The target was UPF0125 protein SALB1_3432, from unclassified Salinisphaera.

Target sequence: MKQVDVVFALPGRCWRESVRIQAHATAAQVANASGLDAVCRAETGQAPSAYGVYGRKIGGEQVIADGQRLELYRPLTADPRERRRRRAGTDGAAPTA

Starting nanobody, numbered sequentially along the chain: QVQLQESGGGLVQAGGSLRLSCAASGTRVRVAPMGWYRQAPGKERELVAGILRSGSTAYADSVKSRFTISRDNAKNTVYLQMNSLKPEDTAVYYCAATPDGDVFTEYWGQGTQVTVSS

Modelled complex:
Amino acid sequence: MKQVDVVFALPGRCWRESVRIQAHATAAQVANASGLDAVCRAETGQAPSAYGVYGRKIGGEQVIADGQRLELYRPLTADPRERRRRRAGTDGAAPTA
Amino acid sequence: QVQLQESGGGLVQAGGSLRLSCAASGTRVRVAPMGWYRQAPGKERELVAGILRSGSTAYADSVKSRFTISRDNAKNTVYLQMNSLKPEDTAVYYCAATPDGDVFTEYWGQGTQVTVSS
């Protein structure tokens, strides 16, 4: 068993939960067990965009150590033009060409 | 094993109220995150209200100020008080829990129908 803190923040609001869970539990499993994945969906309409520990993004399959604090990152903006612009830039092809 | 039994659904006129109950067994509602979800025909299931281990709550924007989630640890039951009901609230409502402990699993009730007539 391990104890992990989980946090999720929005402007002006913060949720913090403590979870007791199996030592092998991953970030995704800890987030789900905390209930904060569900809070993110309720408050924003979307799943968290990423997980983090010590301010660094981690994969959902990464095991969280006892005493660590897991952060759930709020969803990306709902601006399709920002997402399309980023894809076009990395692909090197201009859609207007 | 963890079992969740919803009750309190039914037909109600717009503007009316209902109180849903979720009686839990095999876990303690005080230490498990609990939530109410709903699913209308042809739509994705959505979280309506959640109550966390700490007692903190969260609500979907569509139900804020109208719905209140609460728990009664002595009765091992979670409630959803639904006020000012609208036809858009018509759905099957499900209770869900993620128990704290050695096993990581989501548990769901069978669902209870709520129908709001205009």
């Amino acid at each position: 068993m391990k104890q992990v803190d989980v946090v999720f923040a929005l402007p002006g609001r913060c949720w913090r939960e403590s979870v007791r869970i199996q030592a092998h539990a991953t970030a995704a499993q800890v987030a789900n067990a905390s209930g904060l994945d569900a809070v993110c969906r309720a408050e924003t309409g979307q799943a968290p965009s990423a997980y983090g520990v010590y301010g660094r993004k981690i994969g959902g399959e990464q095991v969280i150590a006892d005493g660590q604090r897991l952060e759930l990152y709020r969803p990306l903006t709902a601006d399709p033009r920002e997402r399309r612009r980023r894809r076009a830039g990395t692909d090197g092809a201009a859609p207007t060409a | 094993q963890v079992q969740l039994q919803e009750s309190g659904g039914g037909l109600v006129q717009a503007g009316g109220s209902l109180r849903l109950s979720c009686a839990a067994s095999g876990t303690r509602v005080r230490v498990a995150p609990m939530g109410w979800y709903r699913q209308a025909p042809g739509k994705e299931r959505e979280l309506v209200a959640g109550i966390l281990r700490s007692g903190s709550t969260a609500y979907a924007d569509s139900v804020k100020s109208r719905f209140t989630i609460s728990r009664d640890n002595a009765k091992n039951t979670v409630y959803l008080q639904m006020n000012s009901l609208k036809p858009e609230d018509t759905a099957v409502y499900y209770c869900a829990a993620t128990p704290d402990g050695d096993v990581f699993t989501e548990y769901w009730g069978q669902g209870t129908q709520v129908t709001v007539s205009s």

All structures and effects on binding here were computed predictions, not measurements.

The first candidate, A58L in CDR2, was a poorer predicted binder than the starting design. The binder's Ala58 had rested against Val39 and Glu43 on a target helix. With leucine there, the nanobody could not be placed reliably, suggesting too little room for a larger side chain.

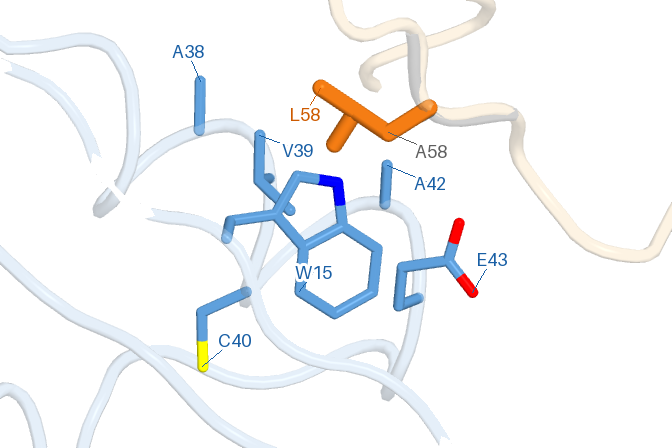
A58L overlaid on the earlier pose near target Val39 and Glu43, with the old side chain gray, the new one orange and target residues blue. Throughout, dashed lines are the polar contacts of just the one model drawn; only those that persist from model to model count as bonds in the text.

D100R in CDR3 came out ahead in the prediction and became the running best. Asp100 had only grazed target Arg20, and the arginine found no lasting partner. The benefit may have been indirect: binder Gly101 gained a backbone-to-backbone hydrogen bond with target Gln22, and binder Phe104 added packing against Gln22 and Ala25.

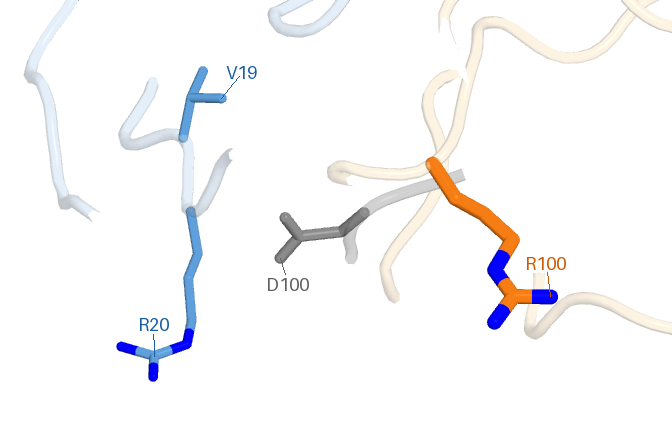
D100R beside target Val19 and Arg20.

T98I in CDR3 ranked level with the running best and was not kept. Threonine had brushed target Asn32 and Ala33, whereas isoleucine packed against Asn32. The binder's Gly101 bond to Gln22 and its Phe104 contact with Ala25 disappeared, perhaps cancelling that gain.

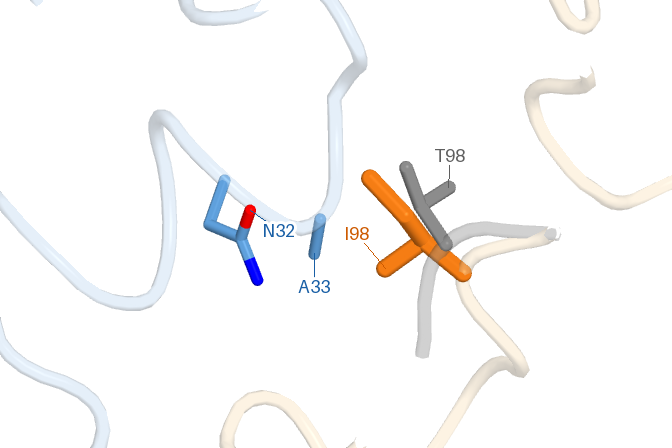
T98I near target Asn32 and Ala33.

Pairing that substitution with another in CDR3, T98I/F104Y, left predicted binding about the same, and neither was retained. Ile98 only skimmed target Gly35 and Ala38. Phe104 had lain against target Ile21, Gln22, Ala25 and Gln29, but tyrosine held no consistent contact, and the binder's Gly101 bond was lost. These losses did not explain the unchanged ranking.

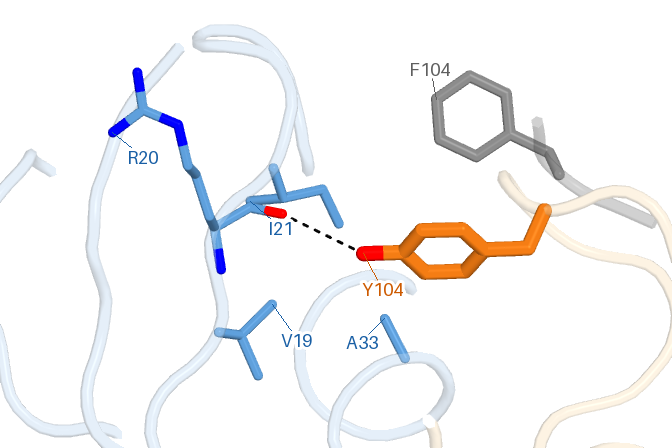
F104Y near target Val19, Arg20, Ile21 and Ala33, with the earlier binder overlaid on the new pose.

R53Y in CDR2 underperformed badly in silico. Arg53 had made only glancing contact with Glu17 and Ser18 on a target strand, yet tyrosine left no dependable binding pose. A rigid ring may have fitted poorly where a flexible, positive side chain could lie near the acidic Glu17.

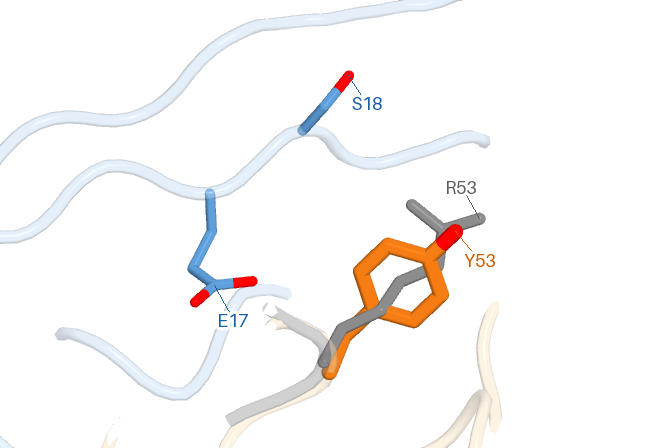
R53Y beside target Glu17 and Ser18.

With P99V/F104Y in CDR3, predicted binding was far stronger, making this the running best. Pro99 had lightly touched target Asn32 and Ala33, while valine made no stable contact. Tyr104 packed against target Val19, Ile21 and Ala33 and hydrogen-bonded to the Arg20 backbone, which phenylalanine's side chain cannot do. Binder Arg53 gained a bond to the target's Ser18 backbone, although Gly101 lost its bond and Arg100 neared the like-charged target Arg20. Since tyrosine had not helped alongside T98I, removing proline may have let the loop seat the ring, but neither substitution was tested alone.

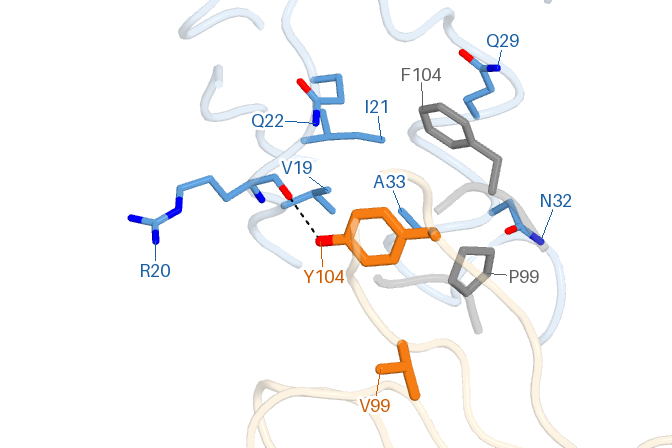
P99V/F104Y among target Val19, Arg20, Ile21, Asn32 and Ala33.

The CDR2 candidate R53Y/S54Y ranked far worse. Arg53 had bonded to target Ser18, and Ser54 had held target Glu17 through both backbone and side chain. The nanobody now adopted a different pose, with both tyrosines against target Tyr73 and Tyr54 also packing against Lys57 and bonding to the Gly55 and Lys57 backbones. The rings probably did not fit the original site.

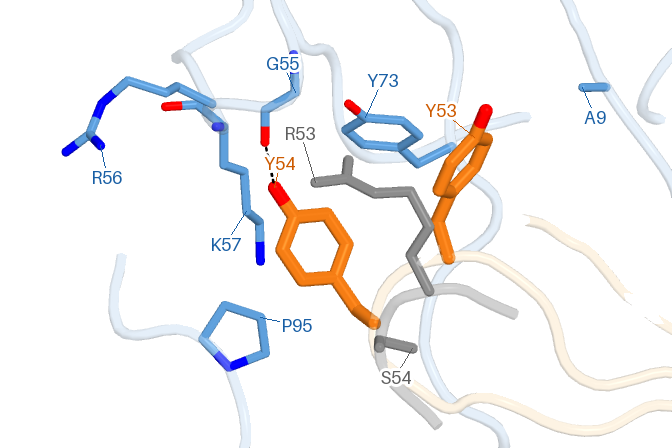
R53Y/S54Y near target Gly55, Lys57 and Tyr73, with the earlier binder overlaid on the new pose.

S56G/E106Q made no real difference in the prediction and was set aside. In CDR2, glycine gave up serine's faint contact with target Trp15 and Glu17, while binder Leu52 gained packing against Trp15 and Leu36. CDR3 position 106 had no regular partner either way, so neither side chain seemed important.

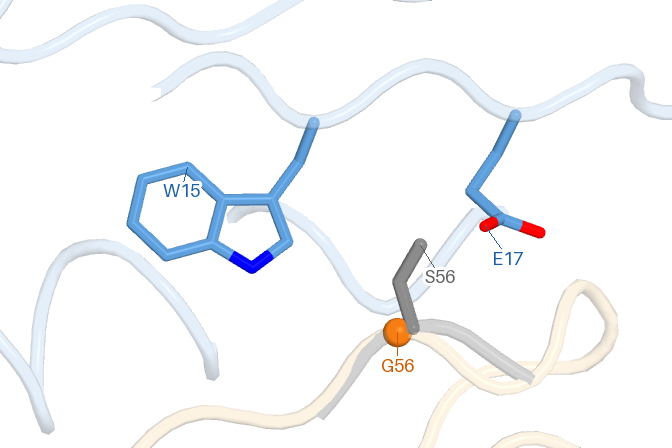
S56G beside target Trp15 and Glu17.

R100K/Y104D in CDR3 was a much poorer predicted binder. Lysine lost Arg100's packing against target Met1. Aspartate bonded to target Gln29 but gave up tyrosine's hold on Val19, Arg20, Ile21 and Ala33. A small, charged group likely suited that largely hydrophobic patch poorly, though the two effects were not separated.

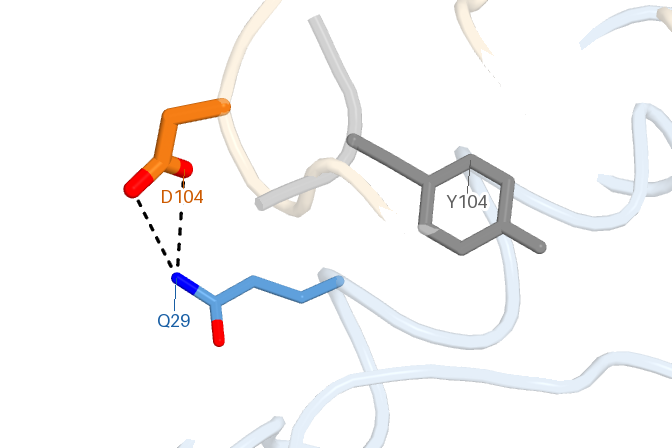
Y104D near target Gln29, with the earlier binder overlaid on the new pose.

V103D performed on a par with the running best in silico and was not adopted. Valine at this CDR3 position had no persistent contact, and aspartate merely grazed target Gln22. The side chain probably faced mostly solvent, where a charge is easily tolerated.

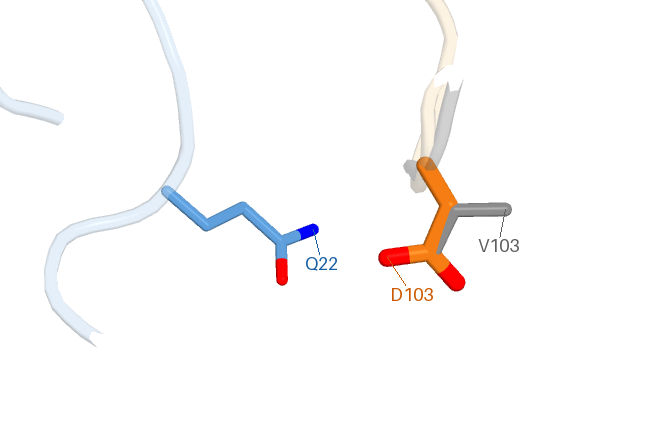
V103D beside target Gln22.

S54H came out far behind in the prediction. Serine's hydrogen bonds to target Glu17 gave way to a complex with no trustworthy pose. A small hydroxyl group is a good partner for a nearby carboxylate, and histidine was plausibly too bulky to take its place.

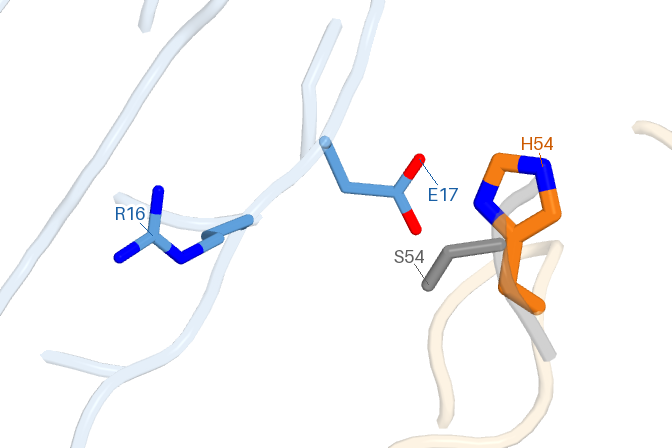
S54H near target Arg16 and Glu17.

Predicted binding was far weaker for S54R/Y59L in CDR2. Ser54 had bonded to target Glu17 and the Tyr59 backbone to target Glu43, but this candidate could not be placed with confidence. Arginine's favorable charge did not rescue it, although Y59L may have shared the blame.

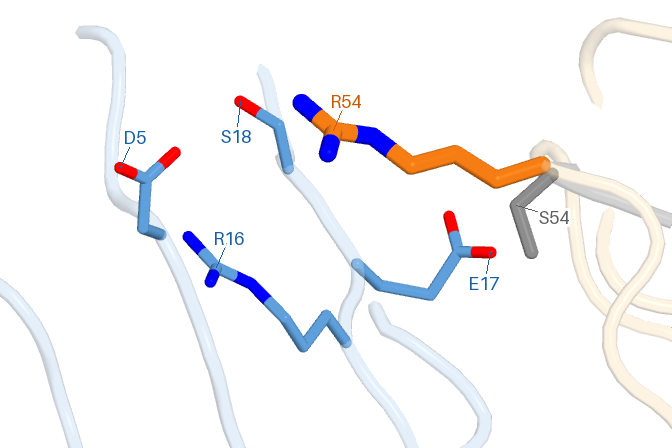
S54R among target Asp5, Arg16, Glu17 and Ser18.

S54K alone ranked far worse. Lysine kept the backbone bond to target Glu17 and packed against it, but serine's side-chain bond was gone. Binder Arg53 gained a salt bridge to Glu17 and Leu52 reached target Leu36, without making up the deficit. Serine's size and hydroxyl appeared to matter more than complementary charge.

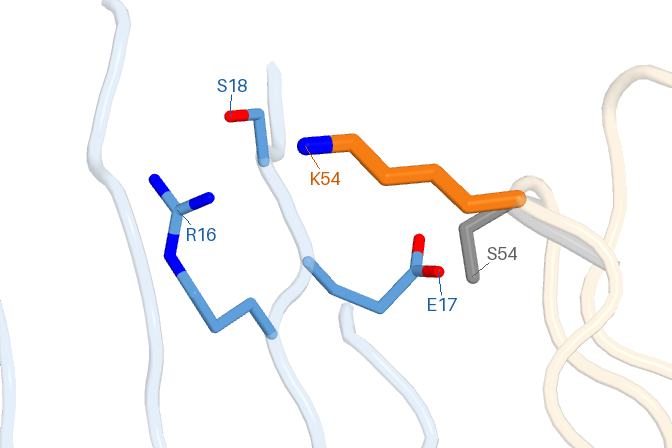
S54K beside target Arg16, Glu17 and Ser18.

R53P/D102S underperformed the running best in silico. Proline lost Arg53's bond to the target Ser18 backbone and only skimmed Glu17. In CDR3, serine preserved the bond that the Asp102 backbone had made to target Gln22, so proline was the likelier cause.

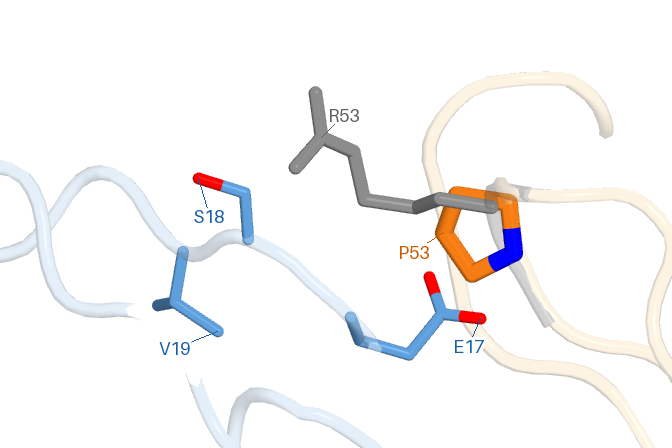
R53P near target Glu17, Ser18 and Val19.

L52R/A58K in CDR2 gave a far poorer predicted binder. Leu52 had nestled against target Glu17, Gly35 and Val39, and Ala58 against Val39 and Glu43. No convincing pose remained. Despite the nearby glutamates, long charged side chains probably disrupted the close packing around Val39.

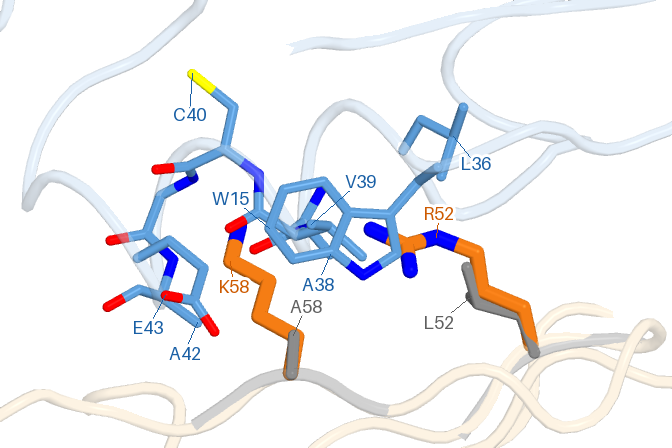
L52R/A58K overlaid on the earlier pose near target Trp15, Leu36, Val39 and Glu43.

The CDR3 pair T98I/R100L came out behind in the prediction. Both new side chains settled against target Ala33, with position 100 leaving Met1 and Arg20. Binder Tyr104 gained target Asn32 but lost Ile21 and its Arg20 bond, and binder Arg53 lost its Ser18 bond. The added hydrophobic packing seemingly displaced more useful interactions.

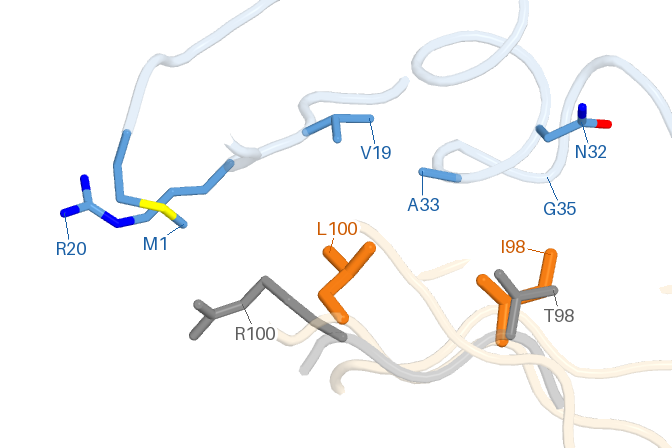
T98I/R100L among target Met1, Arg20, Asn32 and Ala33.

R30S/A58G ranked better and became the running best. CDR1 position 30 had no lasting target contact before or after. Glycine touched target Val39 and Glu43 more lightly than alanine had, while binder Leu52 gained packing against Leu36. Losing a methyl group may have let CDR2 settle against the helix, though R30S could also have contributed.

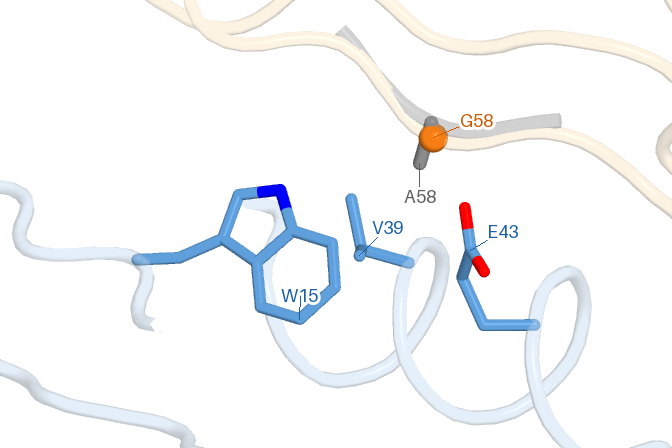
A58G near target Trp15, Val39 and Glu43.

With T57D/Y104N, predicted binding was much weaker. In CDR2, Asp57 kept threonine's backbone bonds to target Arg13 and Trp15 and added a salt bridge to Arg13. Asn104, however, only brushed target Gln29, abandoning Arg20, Ile21 and Ala33. Binder Val103 picked up Gln29, while Asp102 lost its Gln22 bond. Losing the aromatic ring likely outweighed the new charge pair.

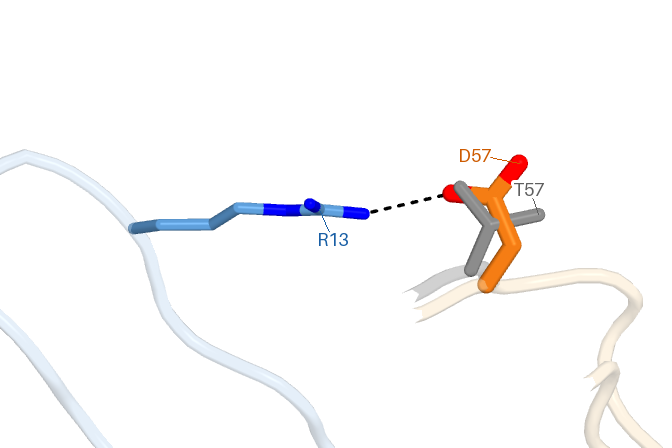
T57D beside target Arg13.

The best design overall carried R30S/A58G/P99V/D100R/F104Y. It was a far better predicted binder than the start, with a confidently modelled interface.

Final sequence: QVQLQESGGGLVQAGGSLRLSCAASGTRVSVAPMGWYRQAPGKERELVAGILRSGSTGYADSVKSRFTISRDNAKNTVYLQMNSLKPEDTAVYYCAATVRGDVYTEYWGQGTQVTVSS

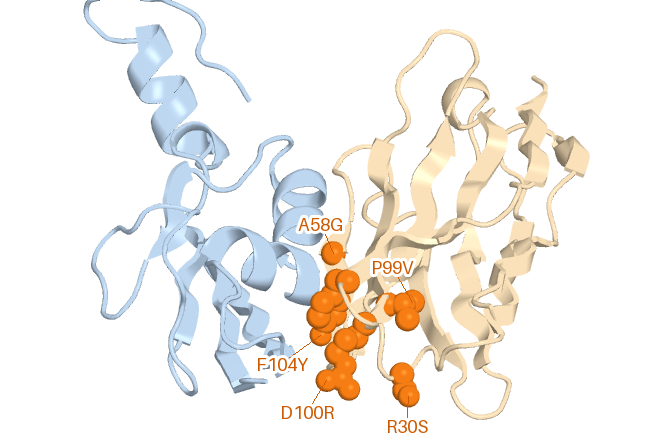
The whole final complex, with the target pale blue, the binder pale orange and side chains that differ from the start as orange spheres.

The predictions favored a binder whose CDR2 fitted closely between the target's strand and helix. That meant a small, hydrogen-bonding Ser54 at target Glu17, a flexible Arg53 reaching the Ser18 backbone, a hydrophobic Leu52 against Gly35, Leu36 and Val39, and very little bulk at position 58. The backbones of binder Thr57 and Tyr59 added bonds to target Arg13, Trp15 and Glu43. Binder Pro33 and Leu47 packed along the helical region and Lys64 formed a salt bridge with target Glu43, though these three were never varied.

In CDR3, the predictions favored an aromatic Tyr104, introduced together with Val99, lying against target Ile21 and Ala33 and bonding to the Arg20 backbone. Arginine was preferred to aspartate at binder position 100, while positions 56, 103 and 106 tolerated the changes tried. The choices to avoid were rings at 53, larger side chains at 54 or 58 and, judging from paired substitutions, a charge at 52 or a small polar residue at 104. New salt bridges did not compensate when the hydrogen bonding at 54 or the aromatic packing at 104 was lost.